The target is a DUF1659 domain-containing protein from Syntrophomonas, or possibly one domain of it: MAVTTTSLSSDLVLVMDAGTGASGQPLSKNRIFKNVKTSATNEDVYAVAQTLVGLQSKTNNAIQRRDIVELEEE

The starting binder is an antibody Fv: VH: QVQLQESGPGLVKPSETLSLTCTVSGFSVSGSSLSWIRQPPGKGLEWIGYINHNRNTNFHSPLKSRVTISVDTSKNQFSLKLSSVTAADTAVYYCAKLEIEDDDERGTSSLFVYWGQGTLVTVSS VL: DIQMTQSPSSLSASVGDRVTITCRASENINVALAWYQQKQGKAPKLLLYAAFLLADGVPSRFSGSGSGTDYTLTISSLQPEDFATYFCQHITASTSTFGQGTKLEIK

Here is the predicted structure of the unmutated complex.
Amino acid sequence: MAVTTTSLSSDLVLVMDAGTGASGQPLSKNRIFKNVKTSATNEDVYAVAQTLVGLQSKTNNAIQRRDIVELEEE
Amino acid sequence: QVQLQESGPGLVKPSETLSLTCTVSGFSVSGSSLSWIRQPPGKGLEWIGYINHNRNTNFHSPLKSRVTISVDTSKNQFSLKLSSVTAADTAVYYCAKLEIEDDDERGTSSLFVYWGQGTLVTVSS
Amino acid sequence: DIQMTQSPSSLSASVGDRVTITCRASENINVALAWYQQKQGKAPKLLLYAAFLLADGVPSRFSGSGSGTDYTLTISSLQPEDFATYFCQHITASTSTFGQGTKLEIK
């Protein structure tokens, strides 16, 4: 049984520092940029992320890529 | 809502200093960045320079020796000064701000560029 | 400063046409590129940033591609409101240079 995949979407996620909560816990905020081309390389997505981080004053804690794929039996 | 408005004299004599302000609403100039851009009539856009949230500046190299960009936090304004002007400095002058904004209802972010309306400055005797 | 060269400088097209405009940087800009539309008498409007991300509210007929030094703006099916001048811009935290513009006129 072969399973194929179809790429549905790709999003860029910037995990930004959001200070400290009431209990002293570190907080973060995700900035999610939709509609990244599903065919974009991780290298290009990372370069986009670095440009966008450079336009902000908040500290960037992580750069993530979220991909959604559909699985189907051939 | 972020709004930008340029103001200053519309006519400047050659060799004098062009001085403009960009009045900002919807955010504090403390911790903010801003760009100045100009467009000679009928021509393309020319970046003049910017000032970032750390107050570091960078300027278009041919203009660098004549340009000052500054901030007045008490008036919530950015300023542009361009010294020793000639007719070549006649242009519409814009302030502009790049801002990443969150849509909390959708959980997404996007880049926005806010522009002032532009103000024409004519350099003429 | 990084130089941005657009081509063509102007073009004529009809409603419904597919249009491409190119922008070449003097050095690798790592997709740090924005595209703007400017109608006469108005401030520019952001269309795309990071070479291929659509700005909020921009129709999907606008798309971007490219990497390194070479970038392209495509309008898949030209509409009457798309006749304007288009600019590319290298965007970083420290510099911001524009291409010379491409005027898109009705044929």

The site combines a strand (K29, R31, I32, F33), a helical stretch (D44 to L55) and neighbouring loop residues, including K34 to K37, Q56 and S57. At the start, CDR-H3 pairs with the strand while VL lies mostly against the helix. All structures and binding outcomes here are computed, and none has been measured.

Binder residues always carry VH or VL, and bare residue names belong to the target. Numbering is sequential along each chain, not by an antibody scheme. Each variant is made from, and compared with, the incumbent, meaning the best design so far.

What does VH S33F/H53F do, given that VH S33 has no steady target contact and VH H53 rests on S57? The pair is predicted to improve binding and becomes the incumbent. VH F53 spreads across L55, Q56 and S57, and VH F33 grazes L55. VH I100 gains a backbone hydrogen bond to R31, though two CDR-L2 contacts loosen. Better nonpolar cover for the end of the helix probably helps, but the two rings cannot be credited separately.

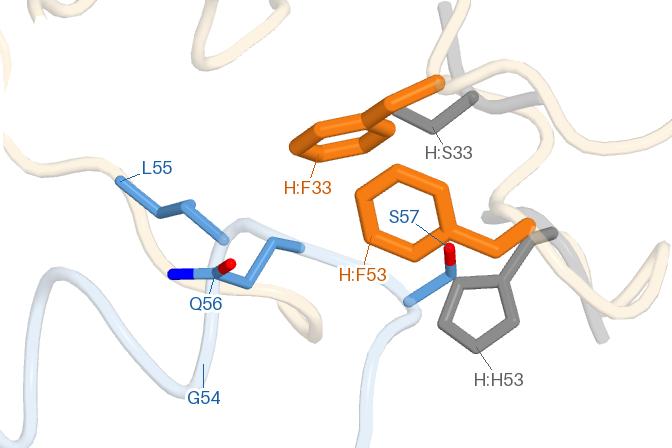
VH H53F and S33F near target G54 to S57, with old side chains gray, new ones orange and target residues blue. The close-ups each come from a single predicted structure, whose polar contacts are dashed; a bond that most other predictions lack is treated as absent in the text.

In CDR-H3, VH I100 packs against R31, F33, L52 and Q56, while VH S109 lies on R31 and F33 and pairs its backbone with I32. How does VH I100F/S109A fare? It is predicted to impair binding. VH A109 keeps the serine's contacts, but VH F100 reaches L55 at the cost of both packing and hydrogen bonding with R31. The ring may fit less well between strand and helix.

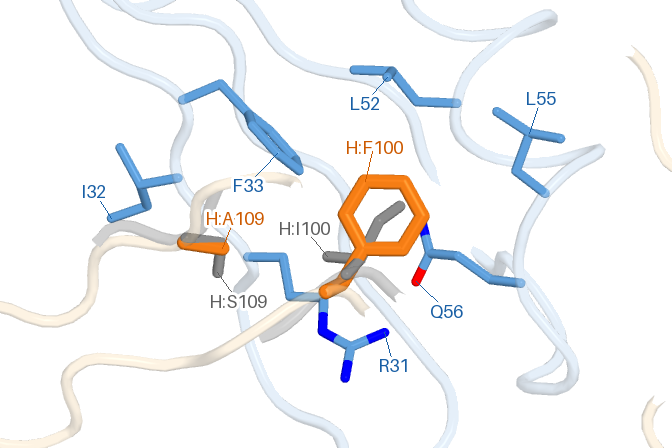
VH I100F and S109A with target R31, I32, F33, L52, L55 and Q56.

VH T108 sits against K34, and VL A93 only brushes G54 and L55. Does VH T108S with VL A93S matter? The variant is predicted to be harmless, and the incumbent stays. Both serines keep the old contacts, suggesting that these small changes are easily accommodated. A backbone hydrogen bond appears between VH R106 and K34, without evident benefit.

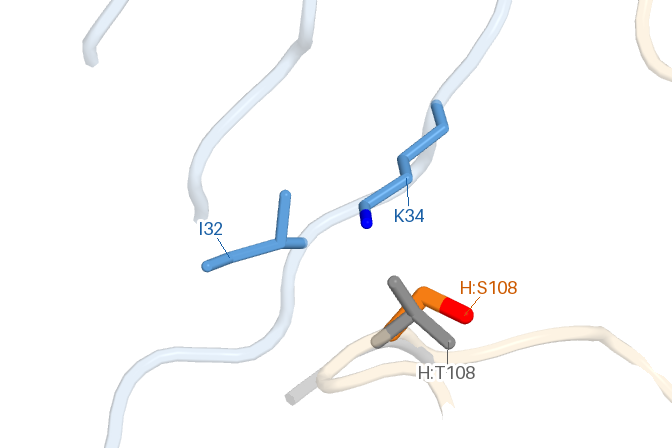
VH T108S beside target I32 and K34.

What about VH T108S/F112K, which joins that substitution beside K34 to one at a position with no steady target contact? This is predicted to boost binding, and both substitutions enter the incumbent. VH K112 stays clear of the target, yet VH F53 extends to G54, VL N30 hydrogen-bonds to D44, and the VH R106 bond to K34 returns. A few contacts go, including the VH I100 hydrogen bond to R31. Since VH T108S brought no gain in its previous pairing, the lysine may be acting indirectly on loop position, though it is never tested alone.

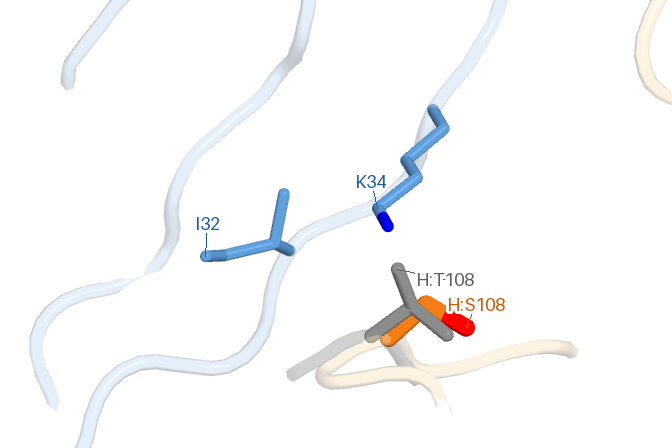
VH T108S with target I32 and K34.

VH G107 skims I32 and K34, and VH S108 leans on K34. What follows from VH G107V/S108Y? Predicted binding is sharply diminished. Both new side chains pack on I32, but VH D102 stops packing on R31 and VH D104 loses its salt bridge to K29. The added bulk, or the loss of glycine's flexibility, may distort CDR-H3.

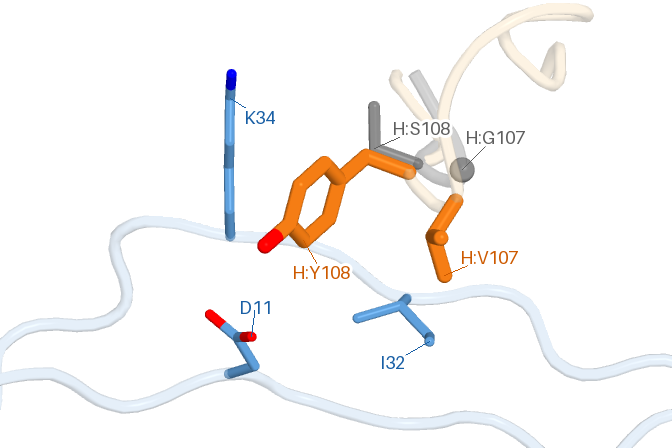
VH S108Y and G107V near target D11, I32 and K34.

Where does VH R106N with VL A50N lead, when the arginine makes a backbone hydrogen bond to K34 and the alanine touches V48? It is predicted to be harmful. Both contacts survive, but the VL contacts with D44 and the VH F53 contact with G54 disappear. A polar amide may be a poor neighbour for nonpolar V48, though the arginine's removal could also contribute.

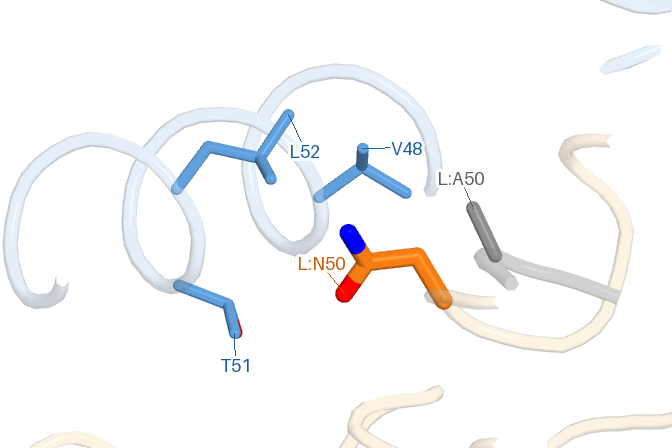
VL A50N facing target V48, T51 and L52.

VH S110 lies at the edge of F33, while VL F52 in CDR-L2 covers V36, K37 and A40. How does the interface take VH S110D with VL F52L? The model predicts impaired binding. VH D110 remains marginal, and VL L52 leaves the target loop for V48 as the D44 contacts lapse. Leucine probably cannot span the surface that the flat ring covers.

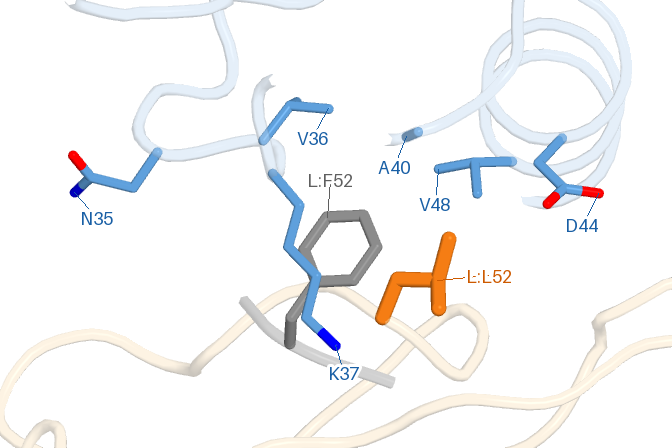
VL F52L among target N35, V36, K37, A40, D44 and V48.

VH D104 forms a salt bridge with K29, and VL S94 has no steady partner. What comes of VH D104E with VL S94K? Predicted binding is essentially unchanged, so neither is kept. The longer acid loses the bridge and only brushes K29, while the lysine finds no contact. This bridge may be worth little, as is common when charges can also be satisfied by water.

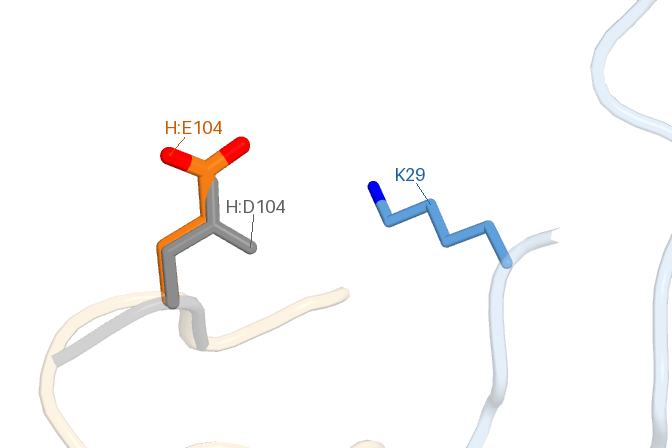
VH D104E next to target K29.

VH S109 lies along R31, I32 and F33, and VL L53 packs on V36. What is the effect of VH S109D with VL L53I? Binding is predicted to diminish. The aspartate gains a salt bridge to R31 and another hydrogen bond to I32, but VH I100 and VH D102 stop packing on R31, and the K29 bridge breaks. VL I53 only skirts K34 to V36. The new charge may draw R31 away from its existing partners, and isoleucine's branching may fit less well.

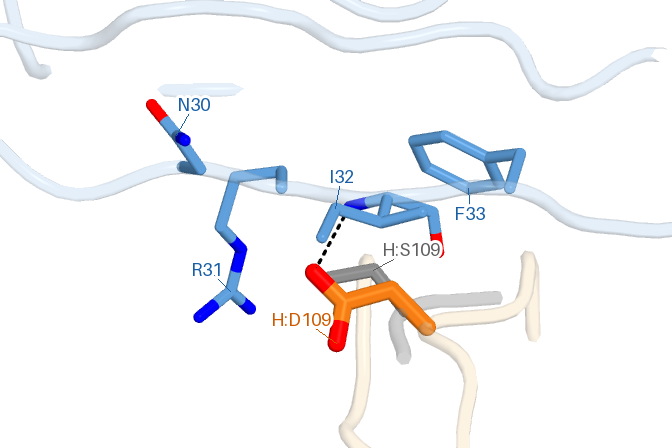
VH S109D against target N30, R31, I32 and F33.

Consider VH G31E with VL Y49K: the glycine just reaches S57, and the framework tyrosine packs on F33. What happens? The variant is predicted to be harmful. Neither new residue holds a steady target contact, and the K29 bridge and VH F53 contact with G54 are lost. Removing an aromatic partner from F33 is a plausible cause.

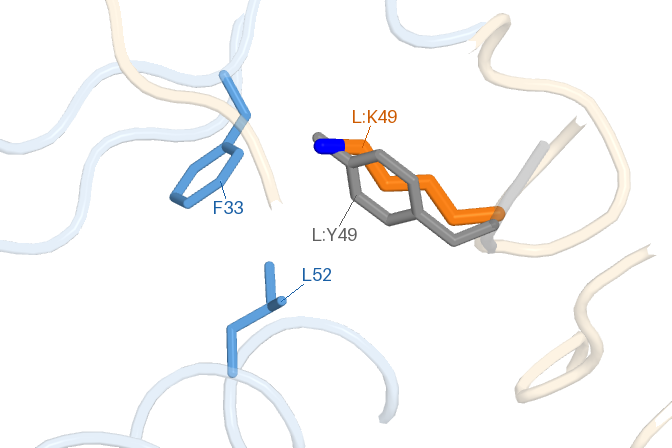
VL Y49K near target F33 and L52.

How does VH G107S/S109K perform, altering the glycine near I32 and K34 and the serine paired with the strand? It is predicted to impair binding. VH S107 stays peripheral, and VH K109 keeps the backbone pairing while adding packing on I32. However, VH I100 and VH D102 again stop packing on R31. With both aspartate and lysine accompanied by this loss, crowding seems a likelier explanation than the sign of the charge.

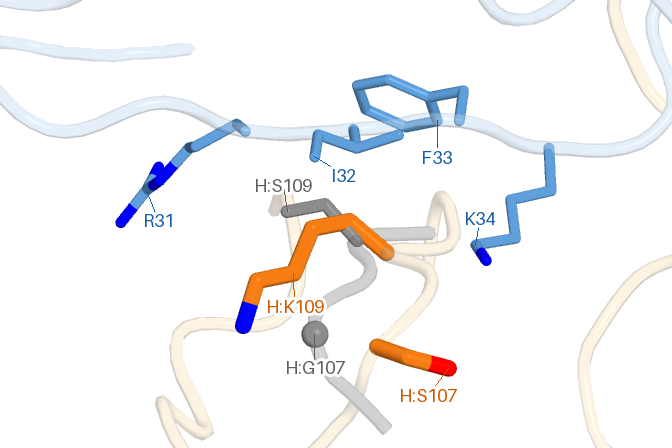
VH S109K and G107S alongside target R31 to K34.

VH F53 covers G54 through S57, and VL L53 touches V36. What is the balance for VH F53S with VL L53Y? The pair is predicted to be severely harmful. The tyrosine packs along F33 to V36 and hydrogen-bonds to that backbone, but the serine retains only a faint touch on S57, and the D44 hydrogen bond goes. Uncovering the end of the helix probably costs more than the new contacts can repay.

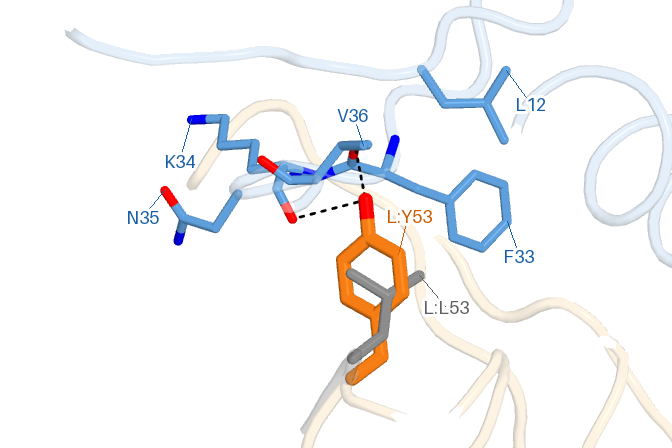
VL L53Y with target L12 and F33 to V36.

VH G107 is only loosely near I32 and K34, as VL T92 is near T51. What does VH G107W with VL T92Y bring? Binding is predicted to diminish greatly. Neither ring finds real packing, and VL loses its D44 hydrogen bond and its contact with G54. Every variant replacing this glycine fares worse, hinting that the loop needs its small size or flexibility, although each carries a second substitution.

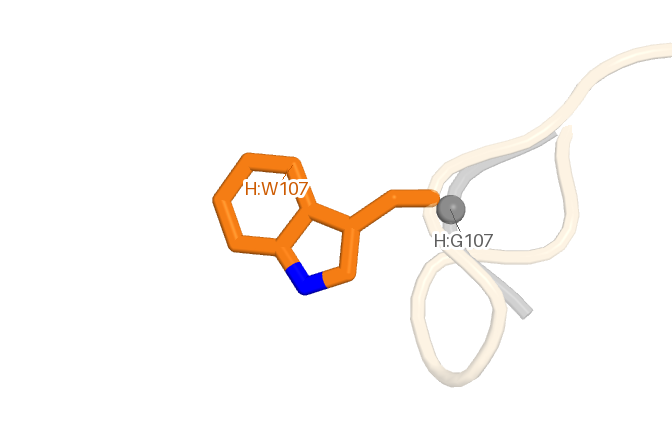
VH G107W, with no target residue close enough to be drawn.

What if VH F53W is combined with VL Y49D, changing the rings on G54 to S57 and on F33? The prediction is impaired binding. Tryptophan keeps L55, Q56 and S57 but misses G54, while aspartate leaves F33 and scarcely reaches L52. As with lysine there, a charge seems a poor stand-in for the tyrosine, so the tryptophan's own effect is uncertain.

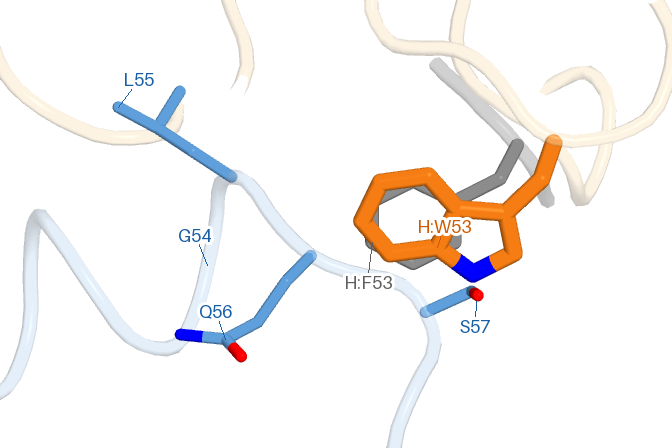
VH F53W over target G54 to S57.

VH F33 now packs on L55, and VH S109 still pairs with I32. How does VH F33Y/S109A compare? It is predicted to be harmless but no better, and the incumbent stands. Both positions keep their contacts. The pairing with I32 uses backbone atoms, so the serine hydroxyl appears dispensable. This also points to VH I100F as the likelier liability in the earlier variant containing VH S109A.

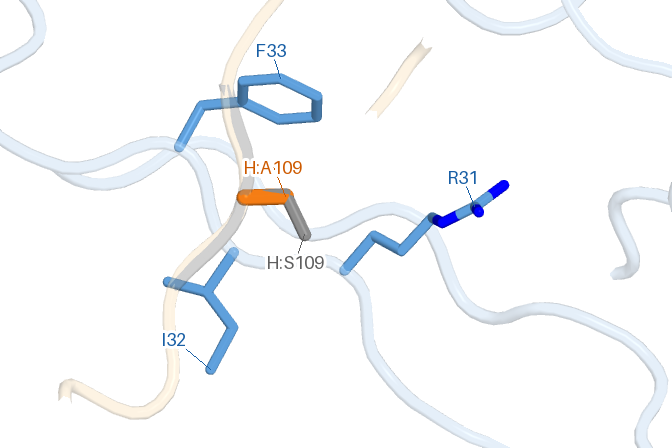
VH S109A beside target R31, I32 and F33.

With VH F33 on L55 and VH I100 against R31, F33, L52 and Q56, what results from VH F33L/I100L? These substitutions are predicted to diminish binding. VH L33 only grazes L55, and VH L100 trades packing on R31 for a backbone hydrogen bond. The D44 contacts also fade. Both positions stay hydrophobic, which suggests that shape matters too.

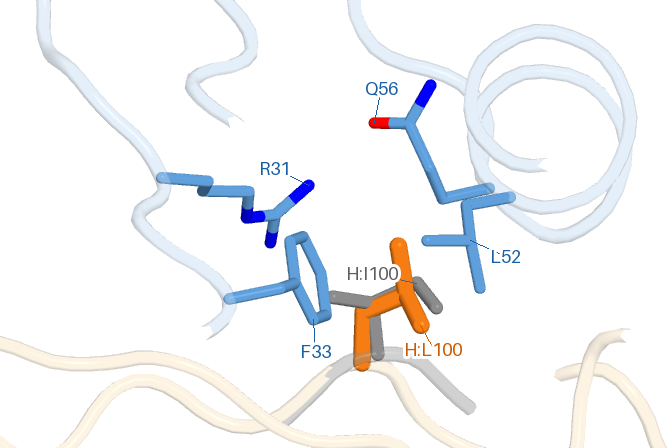
VH I100L among target R31, F33, L52 and Q56.

VH I100 bridges strand and helix, while VH L111 lightly touches F33 and L55. What does VH I100E/L111Y yield? It is predicted to impair binding heavily. The tyrosine packs on L55, but the glutamate abandons R31, F33 and L52 for Q56 and hydrogen bonds with S57. The K29 bridge and the VH R106 bond to K34 also break. Polar contacts at the rim probably cannot replace nonpolar packing at the centre.

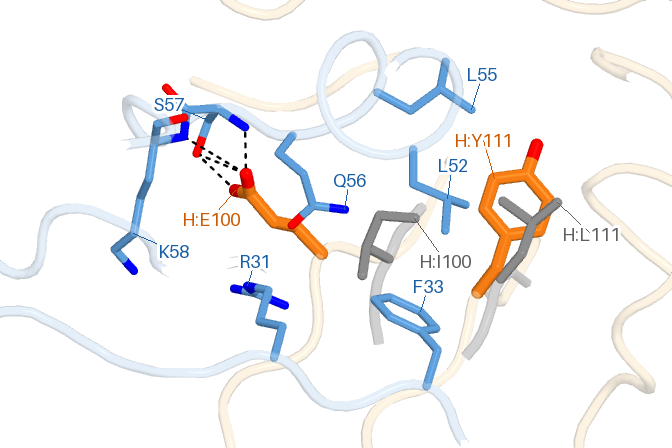
VH I100E and L111Y near target R31, F33, L52 and L55 to K58.

The best design overall carries VH S33F/H53F/T108S/F112K. It has a confidently modelled interface and is predicted to bind far better than the start: VH: QVQLQESGPGLVKPSETLSLTCTVSGFSVSGSFLSWIRQPPGKGLEWIGYINFNRNTNFHSPLKSRVTISVDTSKNQFSLKLSSVTAADTAVYYCAKLEIEDDDERGSSSLKVYWGQGTLVTVSS VL: DIQMTQSPSSLSASVGDRVTITCRASENINVALAWYQQKQGKAPKLLLYAAFLLADGVPSRFSGSGSGTDYTLTISSLQPEDFATYFCQHITASTSTFGQGTKLEIK

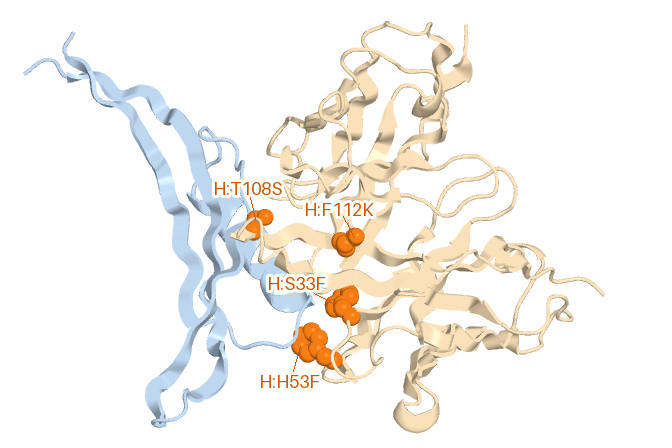
The final complex, with the target pale blue, the binder pale orange and side chains that differ from the start as orange spheres.

For this target, the predictions favor well-fitted nonpolar cover over F33, L52 and the end of the helix. That means isoleucine at VH 100, phenylalanine at VH 53 across G54 to S57, and phenylalanine or tyrosine at VH 33 on L55. In VL, they favor tyrosine at 49 against F33, alanine at 50 against V48, and phenylalanine at 52 with leucine at 53 over the V36 loop.

Along the strand, the models prefer serine or alanine at VH 109, glycine at VH 107 and a small residue at VH 108. The best design also pairs VH D102 with R31 and K29, bonds VL N30 to D44, and carries VH K112, whose possible contribution is indirect.

The predictions argue against charges at VH 100 or VL 49, bulk at VH 107 to 109, and new contacts bought by disturbing the packing on R31. Because every variant changes two residues, these single-position preferences remain inferences.